Target, a Clostridia protein of the PrcB protease complex subunit family (possibly just one domain of it): MKKAMIIALAAILLFPTACSKKEKVDFSSSIPSSNKKENSTVPSQEEEGKKISFETVDREQVPKTLMDRINILKKKRGFIYYKDDSSGYIYIAALMGERPTGGYVISVNNVEEYQDKIKVKVEERLPDKNQMVTMALTQPYTVVRIKSSKANIVVENQNGMKLEEIINDQ

Starting binder, a nanobody of 117 residues: DVQLVESGGGVVQPGGSLRLSCVASGYTSGIYEMGWYRQAPGKEREKVAHIFYSGNTDYADSAKGRFTISRDESKNTVYLQMNSLRPEDTAAYYCRAWNWESGRSYWGQGTLVTVSS

Predicted starting complex, target first:
């Protein structure tokens, strides 16, 4: 005799959790997407991040220490950062690496603060098929600044792929 | 060259509302972020709200829950809806556009917002 309990479990599955909140809210007085009454998720991985404010930094206003490293490293894919103790800002440079043409773009569209880390979410965009582009090598990058005391930085693109920290100048 | 023109500033009572507009013209194809900054007398310019190419938005703590940024892409226009205005919101409000290709910001001339009884 099969038990109707299976049907009840299926109904619970119809409340898919979860993290599929579409993340469409930017900031709001209501809690960010994963938020509201989550039905139980593994806490260690899917804990909520709090959206925090950030600014995209004009190239000419990037701190010289960071800009010098960008100019050495921007052919590589990854990220670097610079903590400015005098202002309390952390500057984070996300480097797309060398690309065959113009038209590639990397930009930060969200920053989340967790108990132990900062997660910087970037969008990496390829040229549209109809877009006219320069036929020269490019090294796209973007710099943002944030105020945070967290030491651990993670950078991910829209597909969940990480940009690794570039530790050496090579 | 990007040109930005703000409008919609004015004088309102505390608790009132204003809607600011910023129209972008010229070479707009490289704009990946637009937003609003403000500067009160004797203070540094501060971010209020941004909207990114993706449509994602970001707000300063002072604006959260009261201000809403939105975009009309067909008109190259961003808006700032300001509700529940307070005297400390009194400032010149500036539109900013950030261009990916140049890595530079472009600024409007500012529009004044005064909140006083």
């Amino acid at each position: 005799m099969k038990k109707a309990m299976i049907i009840a479990l299926a109904a619970i599955l119809l409340f898919p959790t979860a993290c599929s909140k579409k993340e469409k809210v930017d900031f709001s007085s209501s809690i960010p997407s994963s938020n509201k009454k989550e039905n139980s998720t593994v806490p260690s991985q899917e804990e909520e991040g709090k959206k925090i404010s950030f600014e995209t930094v004009d190239r000419e206003q990037v701190p010289k220490t960071l800009m010098d490293r960008i100019n050495i490293l921007k052919k590589k894919r990854g990220f670097i950062y610079y903590k400015d103790d005098s202002s309390g800002y952390i500057y984070i440079a996300a480097l797309m690496g060398e690309r065959p043409t113009g038209g590639y773009v990397i930009s930060v569209n969200n920053v989340e603060e967790y108990q132990d880390k900062i997660k910087v979410k970037v969008e990496e965009r390829l040229p549209d098929k109809n877009q006219m582009v320069t036929m020269a090598l490019t090294q796209p990058y973007t710099v943002v600044r944030i105020k945070s005391s967290k030491a651990n930085i993670v950078v991910e693109n829209q597909n969940g792929m990480k940009l690794e920290e570039i530790i050496n100048d090579q | 060259d990007v040109q930005l023109v703000e409008s919609g500033g004015g004088v309102v009572q505390p608790g009132g509302s204003l809607r600011l507009s910023c129209v972008a013209s010229g070479y707009t194809s490289g704009i990946y972020e637009m937003g609003w900054y403000r500067q009160a007398p004797g203070k540094e310019r501060e971010k209020v709200a941004h909207i990114f190419y993706s449509g994602n938005t970001d707000y300063a703590d002072s604006a959260k829950g009261r201000f809403t940024i939105s975009r009309d892409e067909s008109k190259n226009t961003v808006y700032l809806q300001m509700n529940s205005l307070r005297p400390e919101d009194t400032a010149a409000y500036y539109c900013r556009a950030w261009n990916w290709e140049s890595g530079r910001s472009y600024w409007g001339q500012g529009t004044l917002v005064t909140v006083s009884s």

The site on the target takes in a loop from Lys51 to Asp58, the helical residues Arg59 and Glu60, and a neighbouring surface made mostly of strands, including Val105 to Asn109, Glu123, Arg125 and Thr142. Residues are numbered sequentially along each chain, not by an antibody scheme. Every structure and every change in binding described here is a computer prediction, with nothing measured.

## Step 1: Asp58 in CDR2

Q: What happens with histidine in place of the binder's Asp58? The aspartate lies against the target's Ser53 and Phe54, hydrogen bonding to the serine and to the phenylalanine's backbone.

A: The variant ranks lower, and the starting design remains the running best. No reliable bound arrangement emerges, so histidine's contacts are unknown. A small, negatively charged hydrogen bond acceptor probably suits this target loop better than a bulkier ring.

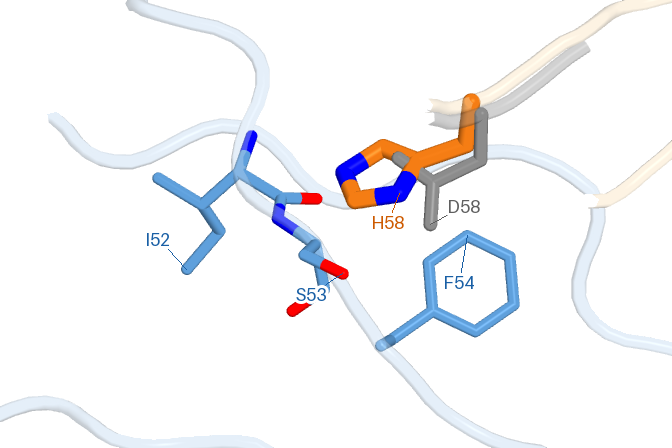
Histidine in place of binder Asp58, overlaid on the earlier pose near target Ile52, Ser53 and Phe54, with the old side chain gray, the new one orange and target residues blue. Only one of the repeated predictions is pictured each time, with dashes for its possible hydrogen bonds; the text counts only contacts that most of the models share.

## Step 2: Trp100 in CDR3

Q: The binder's Trp100 rests against target Val105, and its backbone hydrogen bonds to target Arg59. How does methionine fare in its place?

A: Predicted binding is weaker, and the edit is dropped. The model cannot place this variant with confidence. Methionine is hydrophobic but flexible, and may lack the flat, rigid face that an aromatic ring offers to the target's strand.

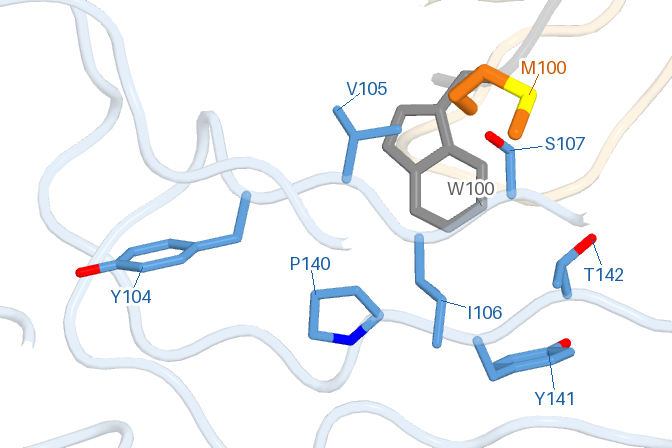
Methionine in place of binder Trp100, with target residues including Val105, Ser107 and Thr142.

## Step 3: Tyr32 in CDR1

Q: What does lysine do in place of the binder's Tyr32, which also leans on target Val105?

A: It is predicted to diminish binding, so tyrosine stays. The resulting complex is too uncertain to read. Trading a ring for a positive charge plausibly makes a poor match for the nonpolar valine, especially with target Arg125 nearby.

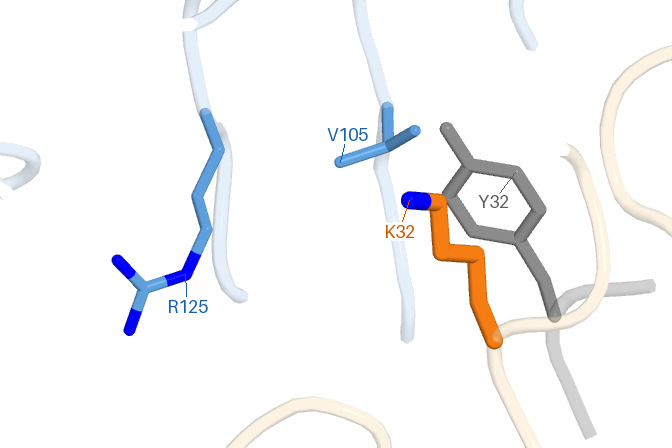
Lysine in place of binder Tyr32, with target Val105 and Arg125.

## Step 4: Tyr53 in CDR2

Q: The binder's Tyr53 lies against target Arg125. What follows from putting valine in its place?

A: The result is a predicted loss, and the running best is unchanged. There is no trustworthy pose to inspect. An aromatic ring can lie along an arginine side chain, and the short, branched valine probably cannot reach far enough to do the same.

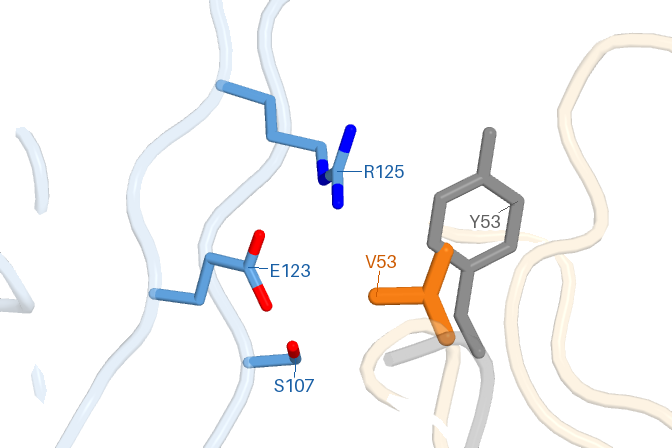
Valine in place of binder Tyr53, with target Ser107, Glu123 and Arg125.

## Step 5: Arg96 in CDR3

Q: How does the design respond to glutamine in place of Arg96? This binder arginine forms a salt bridge with the target's Asp58 and a hydrogen bond to the backbone of target Thr56.

A: It ranks lower, and arginine is retained. The variant finds no convincing position on the target. Glutamine can still donate hydrogen bonds, but it is shorter and neutral, so losing the charge pair is a likely cause.

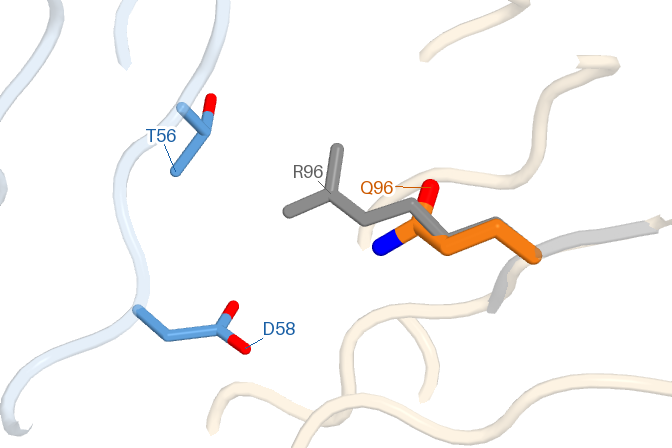
Glutamine in place of binder Arg96, overlaid on the earlier pose beside target Thr56 and Asp58.

## Step 6: Trp98 in CDR3

Q: The binder's Trp98 sits against target Thr56. What happens with phenylalanine in its place?

A: This edit is predicted to boost binding and is carried forward in a new running best. Phe98 keeps the contact with Thr56, while the binder settles differently and its Trp100 loses the backbone hydrogen bond to target Arg59. The contacts alone do not explain the gain, though a smaller ring may fit more easily while keeping an aromatic face.

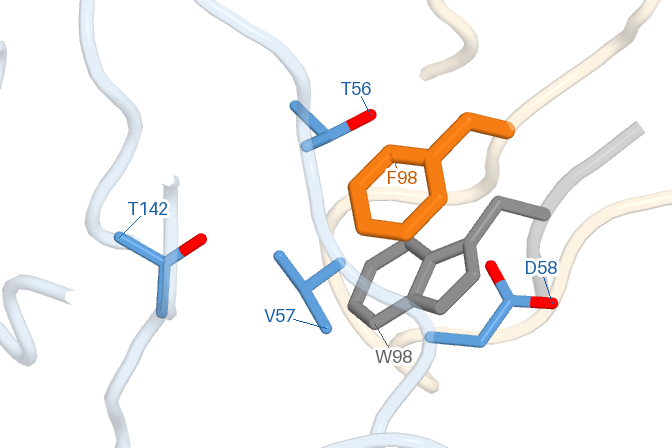
Phenylalanine in place of binder Trp98, with target Thr56, Val57, Asp58 and Thr142.

## Step 7: Phe98 in CDR3

Q: What about leucine in place of the binder's new Phe98, which touches target Thr56?

A: Predicted binding is far weaker, so Phe98 stays. No dependable complex is found. Since both tryptophan and phenylalanine support a bound pose, this position seems to need a flat ring, and hydrophobic character alone appears insufficient.

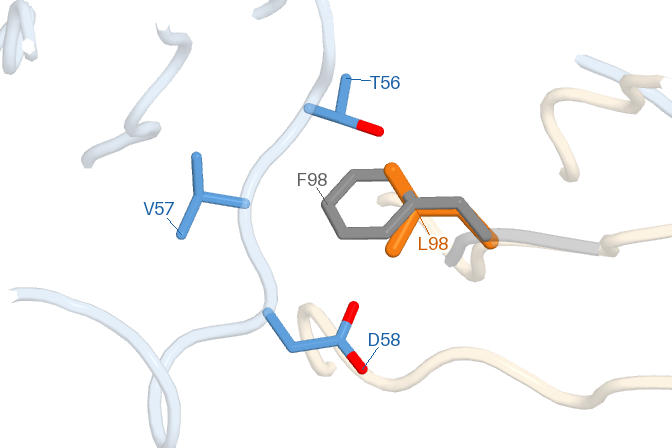
Leucine in place of binder Phe98, overlaid on the earlier pose near target Thr56, Val57 and Asp58.

## Step 8: Ser29 in CDR1

Q: The binder's Ser29 has no consistent contact with the target. What comes of isoleucine in its place?

A: The variant ranks lower and is set aside. Isoleucine makes no lasting contact either, but the binder moves, and its framework Lys47 loses a hydrogen bond to target Ser53. Any effect is probably indirect, perhaps through the shape of CDR1, and the contacts leave the cause open.

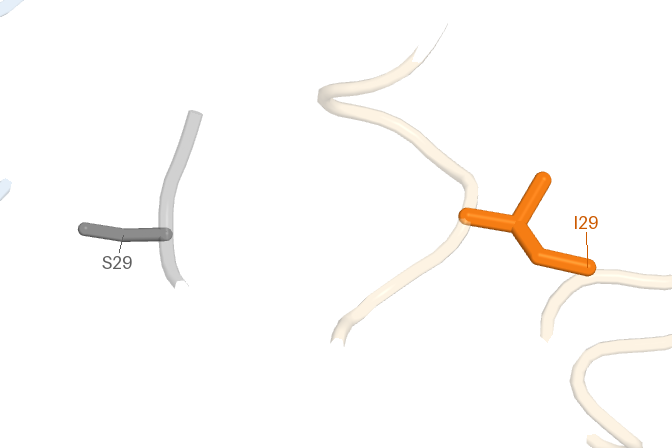
Isoleucine in place of binder Ser29, with the old binder overlaid on the new pose and no target residue near enough to draw.

## Step 9: Tyr53 in CDR2

Q: In the running best, the binder's Tyr53 now hydrogen bonds to target Glu123. How does tryptophan do in its place?

A: Predicted binding is about the same, and tyrosine is kept. In an altered pose, tryptophan lies against target Arg125 and the bond to Glu123 is absent. One contact may offset the other. Taken with the valine result, this suggests that a large aromatic side chain matters more here than the hydroxyl does.

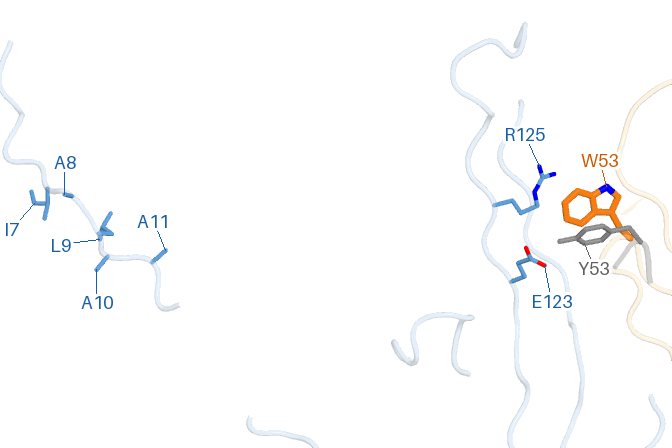
Tryptophan in place of binder Tyr53, with target Glu123, Arg125 and the stretch from Ile7 to Ala11.

## Step 10: Tyr27 in CDR1

Q: What is the effect of isoleucine in place of the binder's Tyr27, which does not steadily touch the target?

A: The two designs rank about level, so the running best stands. The binder repositions, but isoleucine also stays out of regular contact. This position appears to contribute little to the interface with either side chain.

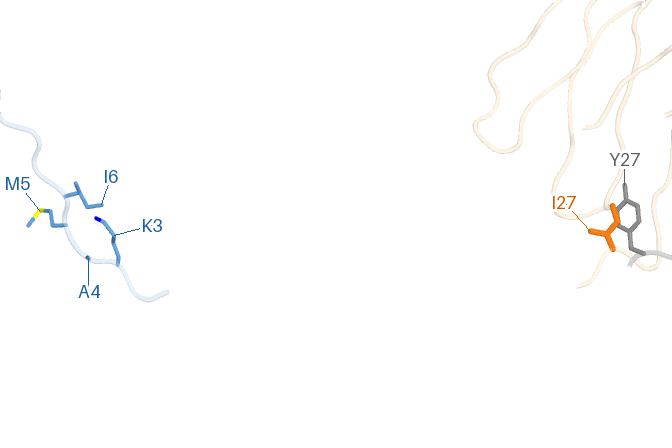
Isoleucine in place of binder Tyr27, with target Lys3, Ala4, Met5 and Ile6.

## Step 11: Asp58 in CDR2

Q: The binder's Asp58 now only grazes the target loop from Lys51 to Phe54. What happens with lysine in its place?

A: The predicted loss is large, and the edit is discarded. The model settles on no credible pose. The edit reverses a charge near target Lys51 and lengthens the side chain, so repulsion or crowding may be responsible. Light contact evidently does not make a position free to change.

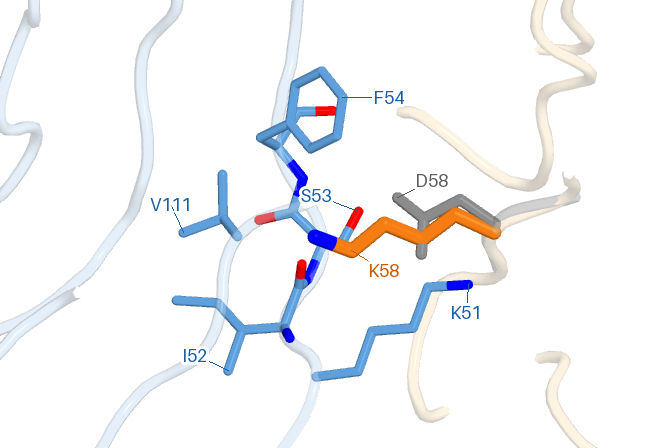
Lysine in place of binder Asp58, overlaid on the earlier pose near target Lys51 to Phe54 and Val111.

## Step 12: Glu33 in CDR1

Q: How does arginine fare in place of the binder's Glu33, which hydrogen bonds to target Thr56?

A: It ranks far lower, leaving glutamate in the design. The variant's placement is too doubtful to assign contacts. Glutamate can accept a hydrogen bond from threonine, whereas arginine is a donor, larger and opposite in charge. Any of these differences could disturb the fit.

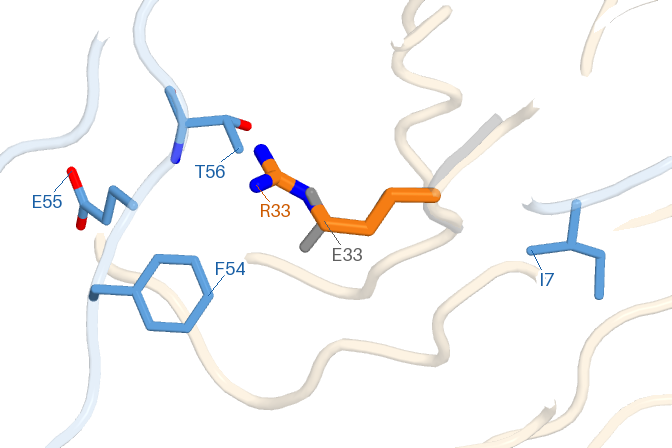
Arginine in place of binder Glu33, overlaid on the earlier pose near target Phe54, Glu55 and Thr56.

## Step 13: Asp58 in CDR2

Q: What does arginine do in place of the binder's Asp58, which still just brushes target Lys51 to Phe54?

A: Binding is predicted to weaken, and aspartate remains. Arginine hydrogen bonds to target Asn110 and the backbone of Asn109, but the binder changes position. Its Lys47 loses the hydrogen bond to target Ser53, and its Thr57 backbone loses the one to target Lys51. The new bonds apparently do not repay the looser hold on the loop. Histidine, lysine and arginine are all larger than aspartate and lack its negative charge, so size, charge or both may matter.

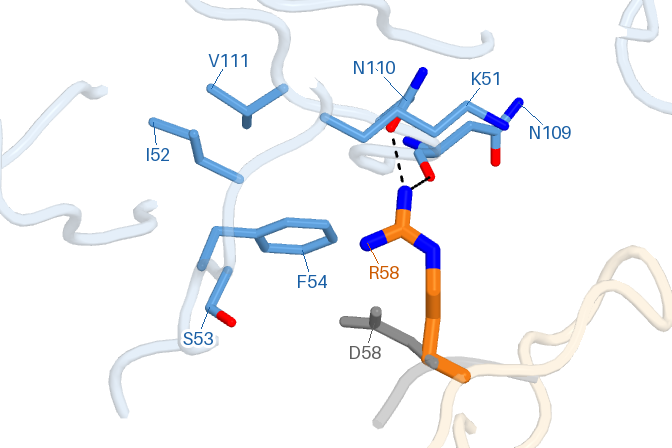
Arginine in place of binder Asp58, with target Lys51 to Phe54 and Asn109 to Val111.

## Step 14: Trp100 in CDR3

Q: The binder's Trp100 now nestles against target Thr56, Ser107, Val108 and Thr142. What happens with phenylalanine in its place?

A: There is a large predicted gain, and this variant becomes the running best, carrying both Phe98 and Phe100. The pose adjusts, and the new ring rests on target Val105 and Ser107. It touches less of the target, so the likely advantage is a better fit on the strand. The methionine result, though from an earlier design, is consistent with a need for a ring here.

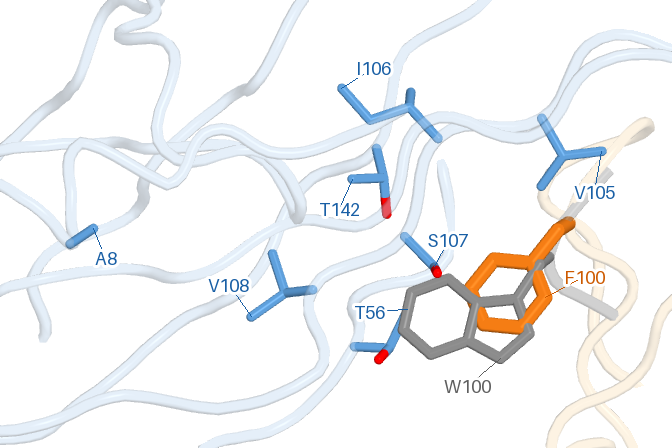
Phenylalanine in place of binder Trp100, with target residues including Thr56, Val105, Ser107, Val108 and Thr142.

## Step 15: Phe52 in CDR2

Q: What comes of lysine in place of the binder's Phe52, whose ring contacts target Phe54, Val108 and Asn109?

A: Predicted binding is far stronger, and the edit joins the running best. Lys52 forms a salt bridge with target Glu123, lies along Ser107, and hydrogen bonds to Ser107, Asn109 and the backbone of Val108. As the binder reseats, its Asn56 comes against target Asn109 and its Lys47 gives up the hydrogen bond to target Ser53. The gain probably arises because this patch offers polar partners and a negative charge, which lysine's amino group can satisfy and a phenyl ring cannot.

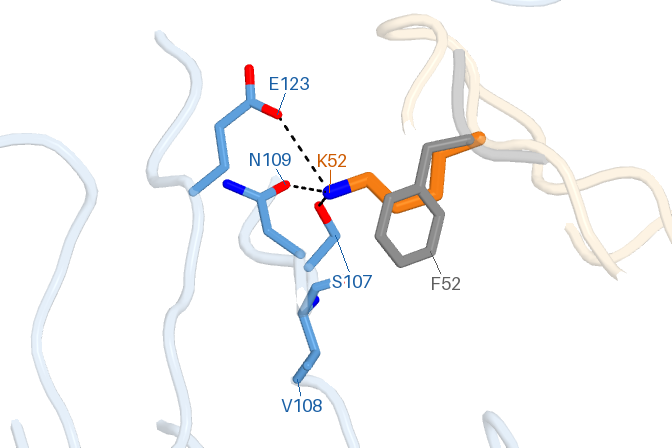
Lysine in place of binder Phe52, with the old binder overlaid on the new pose beside target Ser107, Val108, Asn109 and Glu123.

## The overall best design

The best design has lysine in place of Phe52 and phenylalanine in place of both Trp98 and Trp100. It ranks far higher than the start, and its interface is predicted with confidence.

Final sequence: DVQLVESGGGVVQPGGSLRLSCVASGYTSGIYEMGWYRQAPGKEREKVAHIKYSGNTDYADSAKGRFTISRDESKNTVYLQMNSLRPEDTAAYYCRAFNFESGRSYWGQGTLVTVSS

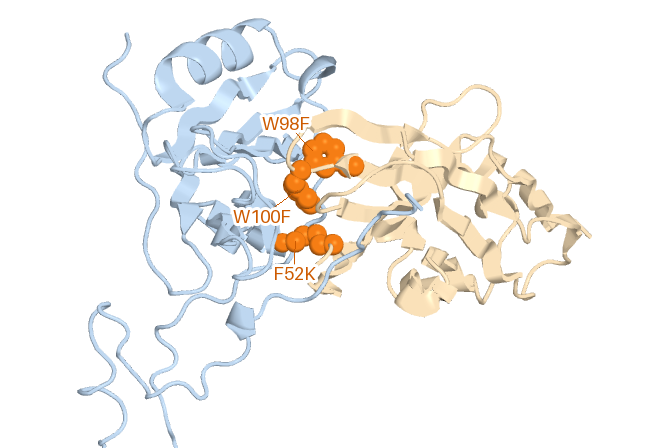
The whole final complex, with the target pale blue, the binder pale orange and the side chains that differ from the start as orange spheres.

## What this target wants

Along the target's strands, the predictions favor a long, positive hydrogen bond donor at binder position 52, reaching Glu123 and the polar groups from Ser107 to Asn109. They also favor a large aromatic at position 53, where the final tyrosine spans target Val105, Ser107, Glu123 and Arg125. Phenylalanine is the best residue tried at position 100, over target Val105 and Ser107, and at position 98, over target Thr56 and Asp58.

Along the target's loop, the predictions favor keeping the binder's charged residues: Glu33 for target Thr56, Arg96 for target Asp58, and the binder's own Asp58, which in the final design again hydrogen bonds to target Ser53 and the Phe54 backbone. The binder's Tyr37, Lys47, Gly103 and Ser105 add further hydrogen bonds, though no step edits them.

The predictions argue against the non-aromatic replacements tried at binder positions 32, 53, 98 and 100, against larger or positive side chains at 33 and 58, and against removing the charge at 96. Away from the contact surface, isoleucine brings no predicted benefit at position 27 and a predicted loss at 29.